User: The target is an AlpA family phage regulatory protein from an unclassified Luteibacter: MAAANDDSMWNADAVAAFLGGVSRRHFLERIACKPGFPTPYQLSRKVKLWYPSEVKDWVKRNRINQAA

The starting nanobody, numbered sequentially, is: QVQLQESGGGLVQAGGSLRLSCAASGRIDSIAIMGWFRKAPGKEREFVAAISWSRGGTYYADSVKGRFAFSRDNAKNTVYLQMNSLKPEDTAVYYCVAVERVRLPGGGYENHHYWGQGTQVTVSS

Backbone model:
Amino acid sequence: MAAANDDSMWNADAVAAFLGGVSRRHFLERIACKPGFPTPYQLSRKVKLWYPSEVKDWVKRNRINQAA
Amino acid sequence: QVQLQESGGGLVQAGGSLRLSCAASGRIDSIAIMGWFRKAPGKEREFVAAISWSRGGTYYADSVKGRFAFSRDNAKNTVYLQMNSLKPEDTAVYYCVAVERVRLPGGGYENHHYWGQGTQVTVSS
Repeated sequence: MAAANDDSMWNADAVAAFLGGVSRRHFLERIACKPGFPTPYQLSRKVKLWYPSEVKDWVKRNRINQAA
Repeated sequence: QVQLQESGGGLVQAGGSLRLSCAASGRIDSIAIMGWFRKAPGKEREFVAAISWSRGGTYYADSVKGRFAFSRDNAKNTVYLQMNSLKPEDTAVYYCVAVERVRLPGGGYENHHYWGQGTQVTVSS
């Protein structure tokens, strides 16, 4: 797996995949609303983007979907 | 307040290239992300590409990935969309957008959008 850096941004599907393969819907409805989850950069109703580094930092702080 | 000036549109044959520019002026320190959307007659406005103002991270619509490259020149407050291997389907008015993130009282952010007037790209077969 290539190391994620901030050269590319992630859409909701990519974030959901990183979080352990949860569905896009589950991510948006249950995880993205959690305290401290990075606010998306939103260009339109359908285009929401996140930096991989910010998502990874949030996971570290909250220990969600830690890989074994 | 942010003002956007697009340029670089025109007529090109299929397989050709164009480079669009979008120069930002005004209150640019608060811009978080820049993007391109396009509107063809009879179609909904469609996302093309985005670039982070501060970090340079990019994101592309599937229909343009590998053919278009989005870049920035911080010294000129300008972003560029290099469009290669153009197809008739790329014909549209291309709009530059800047997204400002405004901090809300009590935390969180609100997104404010600024749009250019658009530049026509026409790809003939």

All structures and binding outcomes here are computed, not measured.

The first trial changes the binder's G to A at position 35, T to D at 58, R to Y at 101 and N to Y at 111. What happens?

Expert: Predicted binding is weaker, so the start remains the working design. Y111 gains contact with target T39, P40 and Y41, but D58 loses the backbone hydrogen bond to target D7, and Y101 loses arginine's bond to Y41.

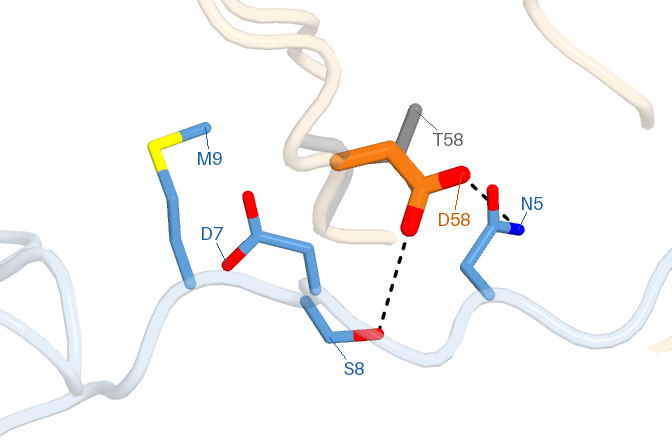
T to D at position 58 near target D7 and M9, with old side chains gray, new ones orange and target residues blue. Throughout, dashed lines are the polar contacts of just the one model drawn; the text counts only contacts that most of the models share.

User: What about A to M at position 50 and T to R at 58?

Expert: Predicted affinity decreases sharply. M50 reaches target M9 and L49, but position 58 loses its backbone pairing with target D7 and M9, and binder R55 loses its salt bridge to D6. The added bulk may displace the CDR2 loop.

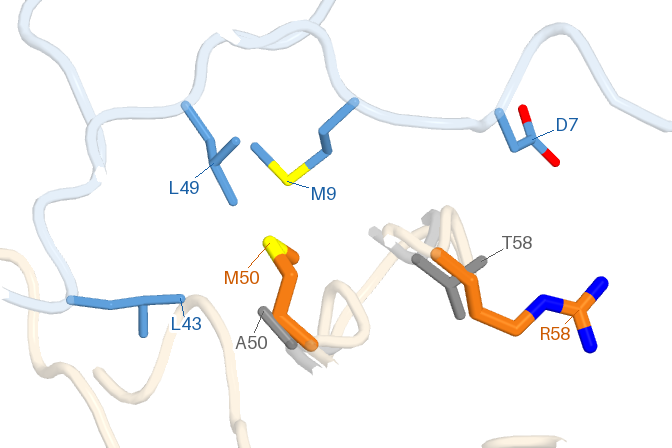
Changes at positions 50 and 58, with target D7, M9, L43 and L49.

User: And A to W at position 32 with R to K at 101?

Expert: This outperforms the start in silico and becomes the working design. The large CDR1 tryptophan rests against target P40 as well as Y41, while K101 in CDR3 finds no steady partner. Added nonpolar contact may help, though neither change is tested alone.

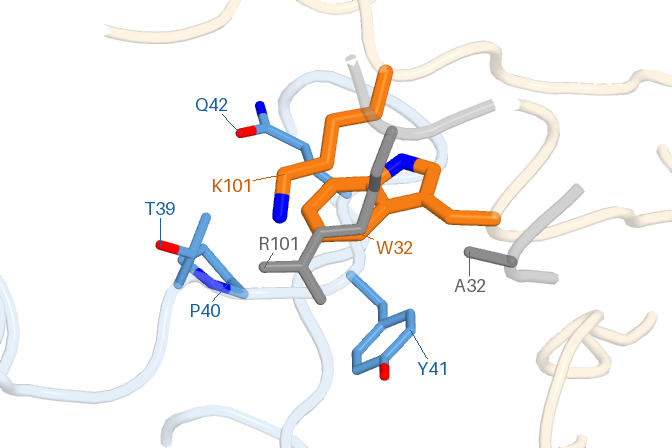
Changes at positions 32 and 101, with target T39, P40 and Y41.

User: Now I to N at position 31 and R to F at 55?

Expert: Predicted binding is stronger, and both carry forward. Position 31, previously unengaged, makes a backbone hydrogen bond with target Y41. F55 trades salt bridges to target D6 and E54 for contact with S8, M9 and P52, staying against Y51. That largely nonpolar patch plausibly suits a ring.

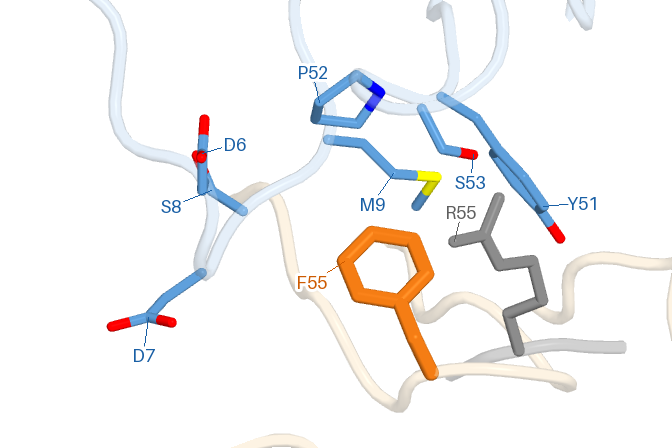
R to F at position 55, with target S8, M9, Y51 and P52.

User: What of S to G at position 52 and S to D at 54?

Expert: The model finds this less likely to bind than the working design. Glycine removes the hydroxyl that bonds to target Y51 and loosens contact with M9. D54, like serine, only grazes Y51.

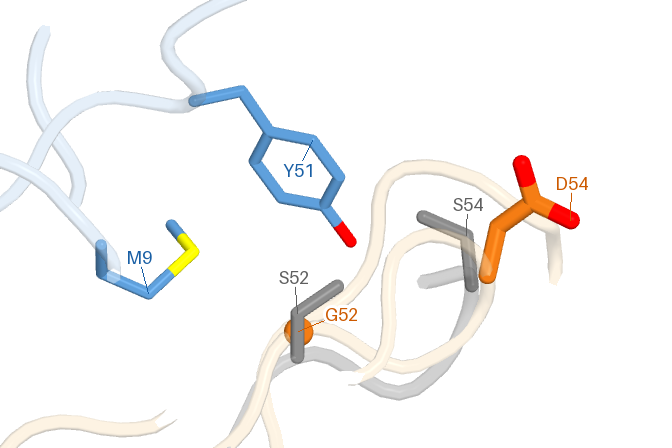
Changes at positions 52 and 54, with target M9 and Y51.

User: Suppose S to T at position 54, F to Y at 55, T to R at 58 and V to I at 99?

Expert: It underperforms in silico. Y55 keeps target Y51 but leaves S8, M9 and P52, perhaps because its hydroxyl fits poorly there. R58 pairs with the target backbone this time, so arginine does not always break that pairing.

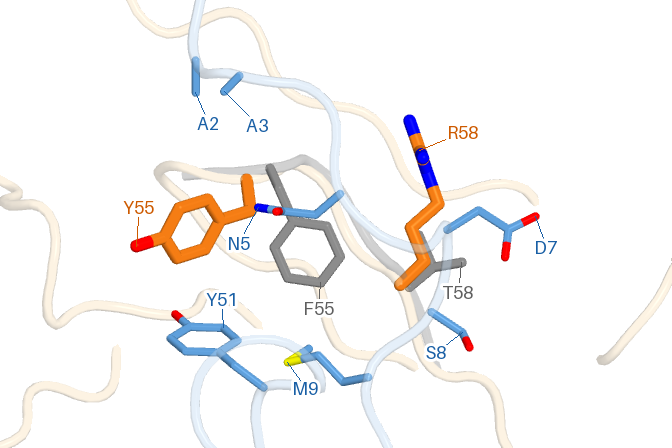
Changes at positions 55 and 58, with target D7, S8, M9 and Y51.

User: How about W to I at position 32 and F to V at 55?

Expert: Predicted affinity decreases. Valine, apparently too short to cover phenylalanine's patch, retains only target Y51. Binder positions 30 and 32 also lose their backbone bonds to Y51.

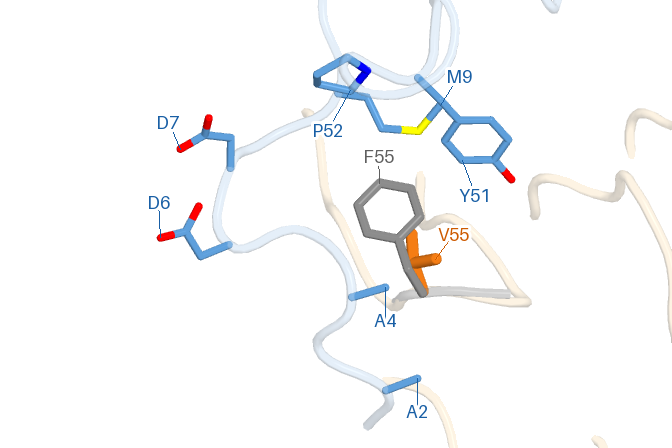
F to V at position 55, with target M9, Y51 and P52.

User: And N to L at position 31 with K to N at 101?

Expert: Binding is predicted to be weaker. L31 adds contact with target Y51, but binder S52 loses its bond there. In the working design, K101 now bonds to target T39's backbone and forms a salt bridge with E54; the shorter, neutral asparagine does neither.

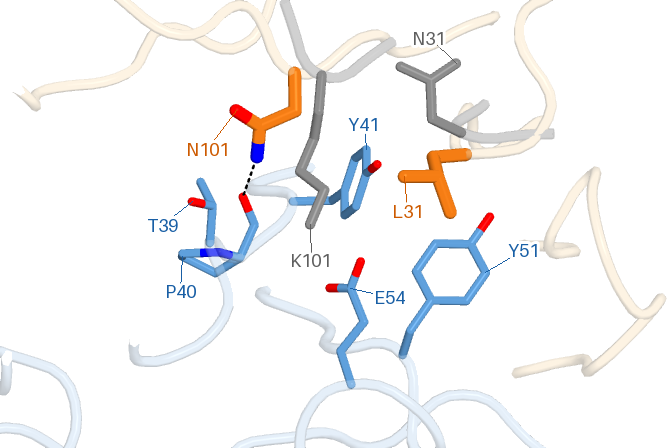
Changes at positions 31 and 101, with target T39, Y41, Y51 and E54.

User: What about W to A at position 32, I to V at 33, G to S at 57 and N to Q at 111?

Expert: Predicted affinity increases, making this the working design. S57 hydrogen-bonds to target D6's backbone, where glycine hardly made contact, and binder F55 shifts onto target A3 and A4. V33 still meets target M9, Y41 and L43, and Q111 keeps the bonds to the P40 and Q42 backbone. Tryptophan at 32 proves dispensable here, but no single change can claim the gain.

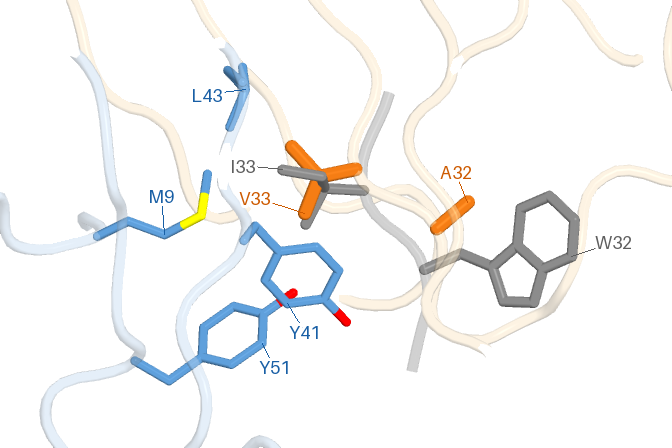
Changes at positions 32 and 33, with target M9, Y41, L43 and Y51.

User: Next, A to V at position 32, Y to R at 59, K to R at 101 and Y to W at 109?

Expert: This underperforms the working design in silico. R59 loses tyrosine's hydrogen bond to target N11, and binder F55 leaves A3 and A4. These losses may outweigh R101's new links to target Y41 and E54.

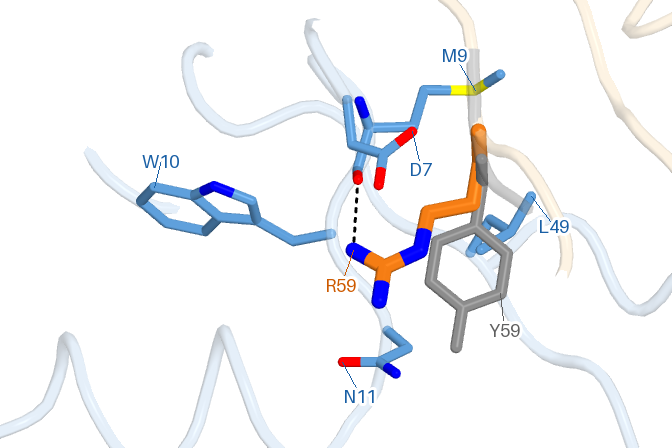
Y to R at position 59, with target M9, N11 and L49.

User: And G to P at position 56 with S to R at 57?

Expert: Predicted binding is much weaker. The bond from position 57 to target D6 disappears, along with binder S52's bond to Y51 and F55's hold on A3 and A4. Rigid proline may distort a turn that relies on glycine's flexibility.

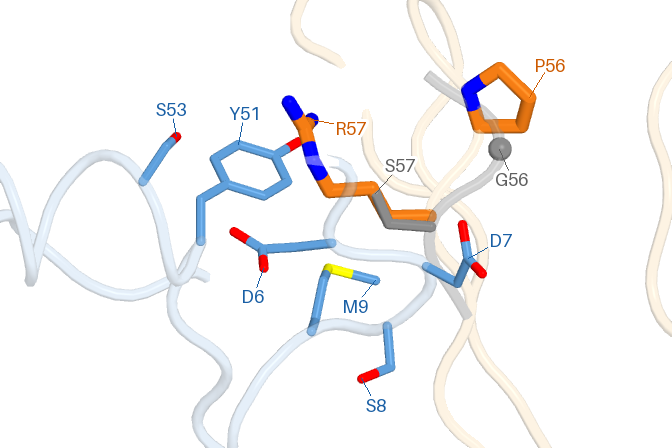
Changes at positions 56 and 57, with target D6, D7, S8 and Y51.

User: What of S to I at position 52, F to G at 55, K to L at 101 and Y to R at 109?

Expert: By the model, it is far less likely to bind. No reliable binding arrangement emerges, so the new contacts are unknown. The replaced side chains had engaged target Y51, A3, A4, T39 and Y41, so both CDR2 and CDR3 probably lose anchors.

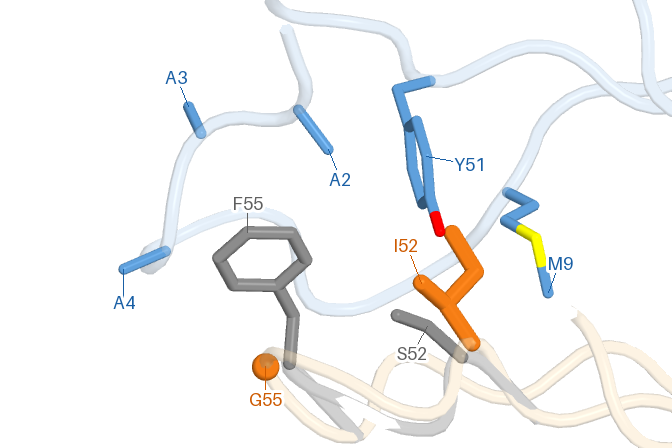
Changes at positions 52 and 55, laid onto the earlier design's pose, with target A3, A4 and Y51.

User: How about V to I at position 33 and K to R at 101?

Expert: Predicted affinity drops steeply. I33 adds contact with target Y51 and R101 a salt bridge with E54, while the existing contacts persist. The contacts do not explain this result.

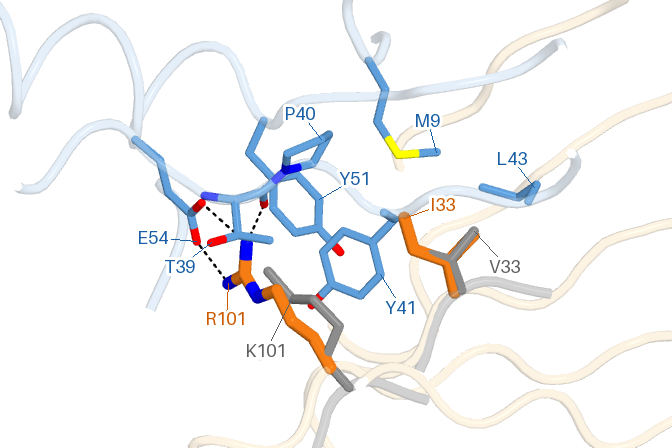
Changes at positions 33 and 101, with target Y41, Y51 and E54.

User: Suppose N to I at position 31, I to Y at 51, S to M at 57 and K to F at 101?

Expert: It underperforms badly in silico. Positions 31, 57 and 101 lose their hydrogen bonds to target Y41, D6 and T39, respectively. M57 and F101 touch more of the target, but that seemingly cannot compensate.

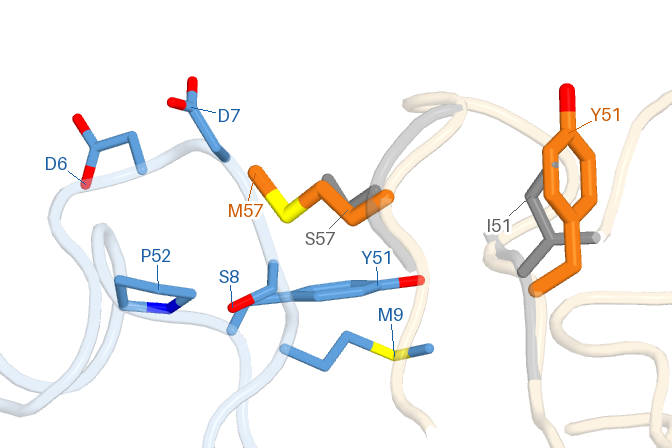
Changes at positions 51 and 57, with target D7, S8, M9 and P52.

User: And A to N at position 50, T to Y at 58, Y to F at 59 and V to T at 99?

Expert: Predicted binding is weaker. Lacking a hydroxyl, F59 cannot bond to target N11, and it also leaves M9. N50 and T99 put polar groups against target L43, probably a poor match. Y58 preserves the backbone pairing.

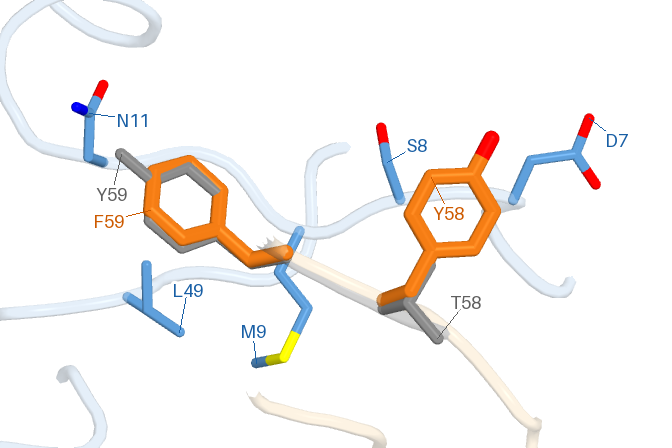
Changes at positions 58 and 59, with target D7, M9, N11 and L49.

User: What about S to P at position 57, T to A at 58, Y to R at 109 and H to K at 113?

Expert: The model makes this less likely to bind. P57 loses the bond to target D6, A58 the pairing with D7 and M9, and R109 the contact with T39. K113's added bond to target L43 apparently falls short of offsetting these.

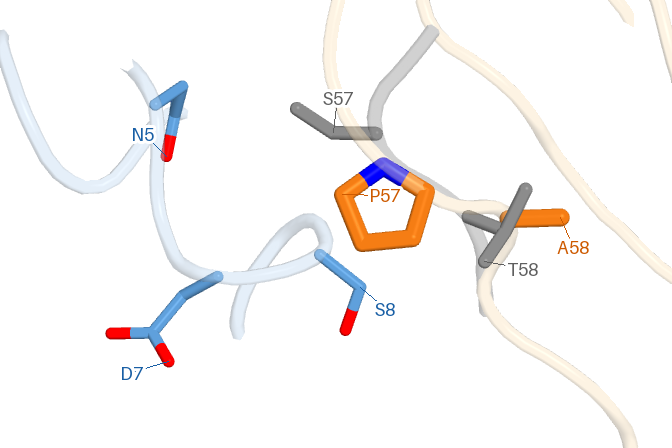
Changes at positions 57 and 58 near target D7 and S8, with the old binder laid onto the new pose.

User: Which design is best overall, and what does this target want?

Expert: The design from trial 9 far outperforms the start in silico, with a confidently predicted interface: QVQLQESGGGLVQAGGSLRLSCAASGRIDSNAVMGWFRKAPGKEREFVAAISWSFGSTYYADSVKGRFAFSRDNAKNTVYLQMNSLKPEDTAVYYCVAVEKVRLPGGGYEQHHYWGQGTQVTVSS

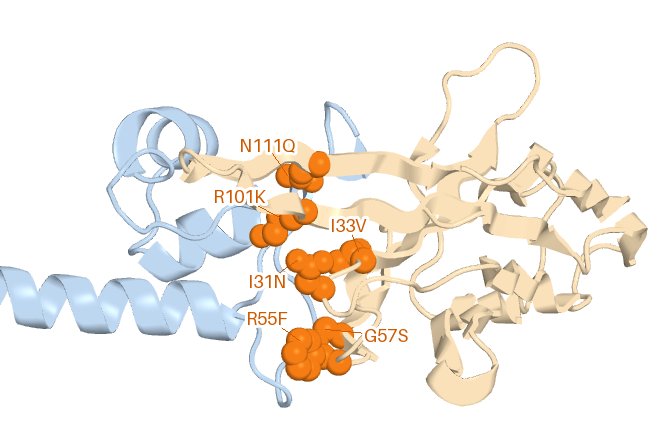
The final complex, target pale blue and binder pale orange, with side chains differing from the start as orange spheres.

The predictions favor nonpolar cover for target L43, from binder V33, V99 and framework F37 and F47. In CDR2, they favor small hydroxyl-bearing serines at 52 and 57, bonding to target Y51 and D6, and phenylalanine at 55 against A3 and A4. Binder T58 pairs with the backbone of target D7 and M9, while Y59 offers a ring for M9 and L49 and a hydroxyl for N11.

Along target T39 to Q42, they favor polar K101, Q111 and H113 bonding to the backbone, with Y109 against T39 and N31 making a backbone bond with Y41.

Because changes come in groups, individual preferences remain inferences. The predictions discourage proline or long side chains at 56 and 57, polar groups at 50 and 99, and trading established hydrogen bonds for extra bulk.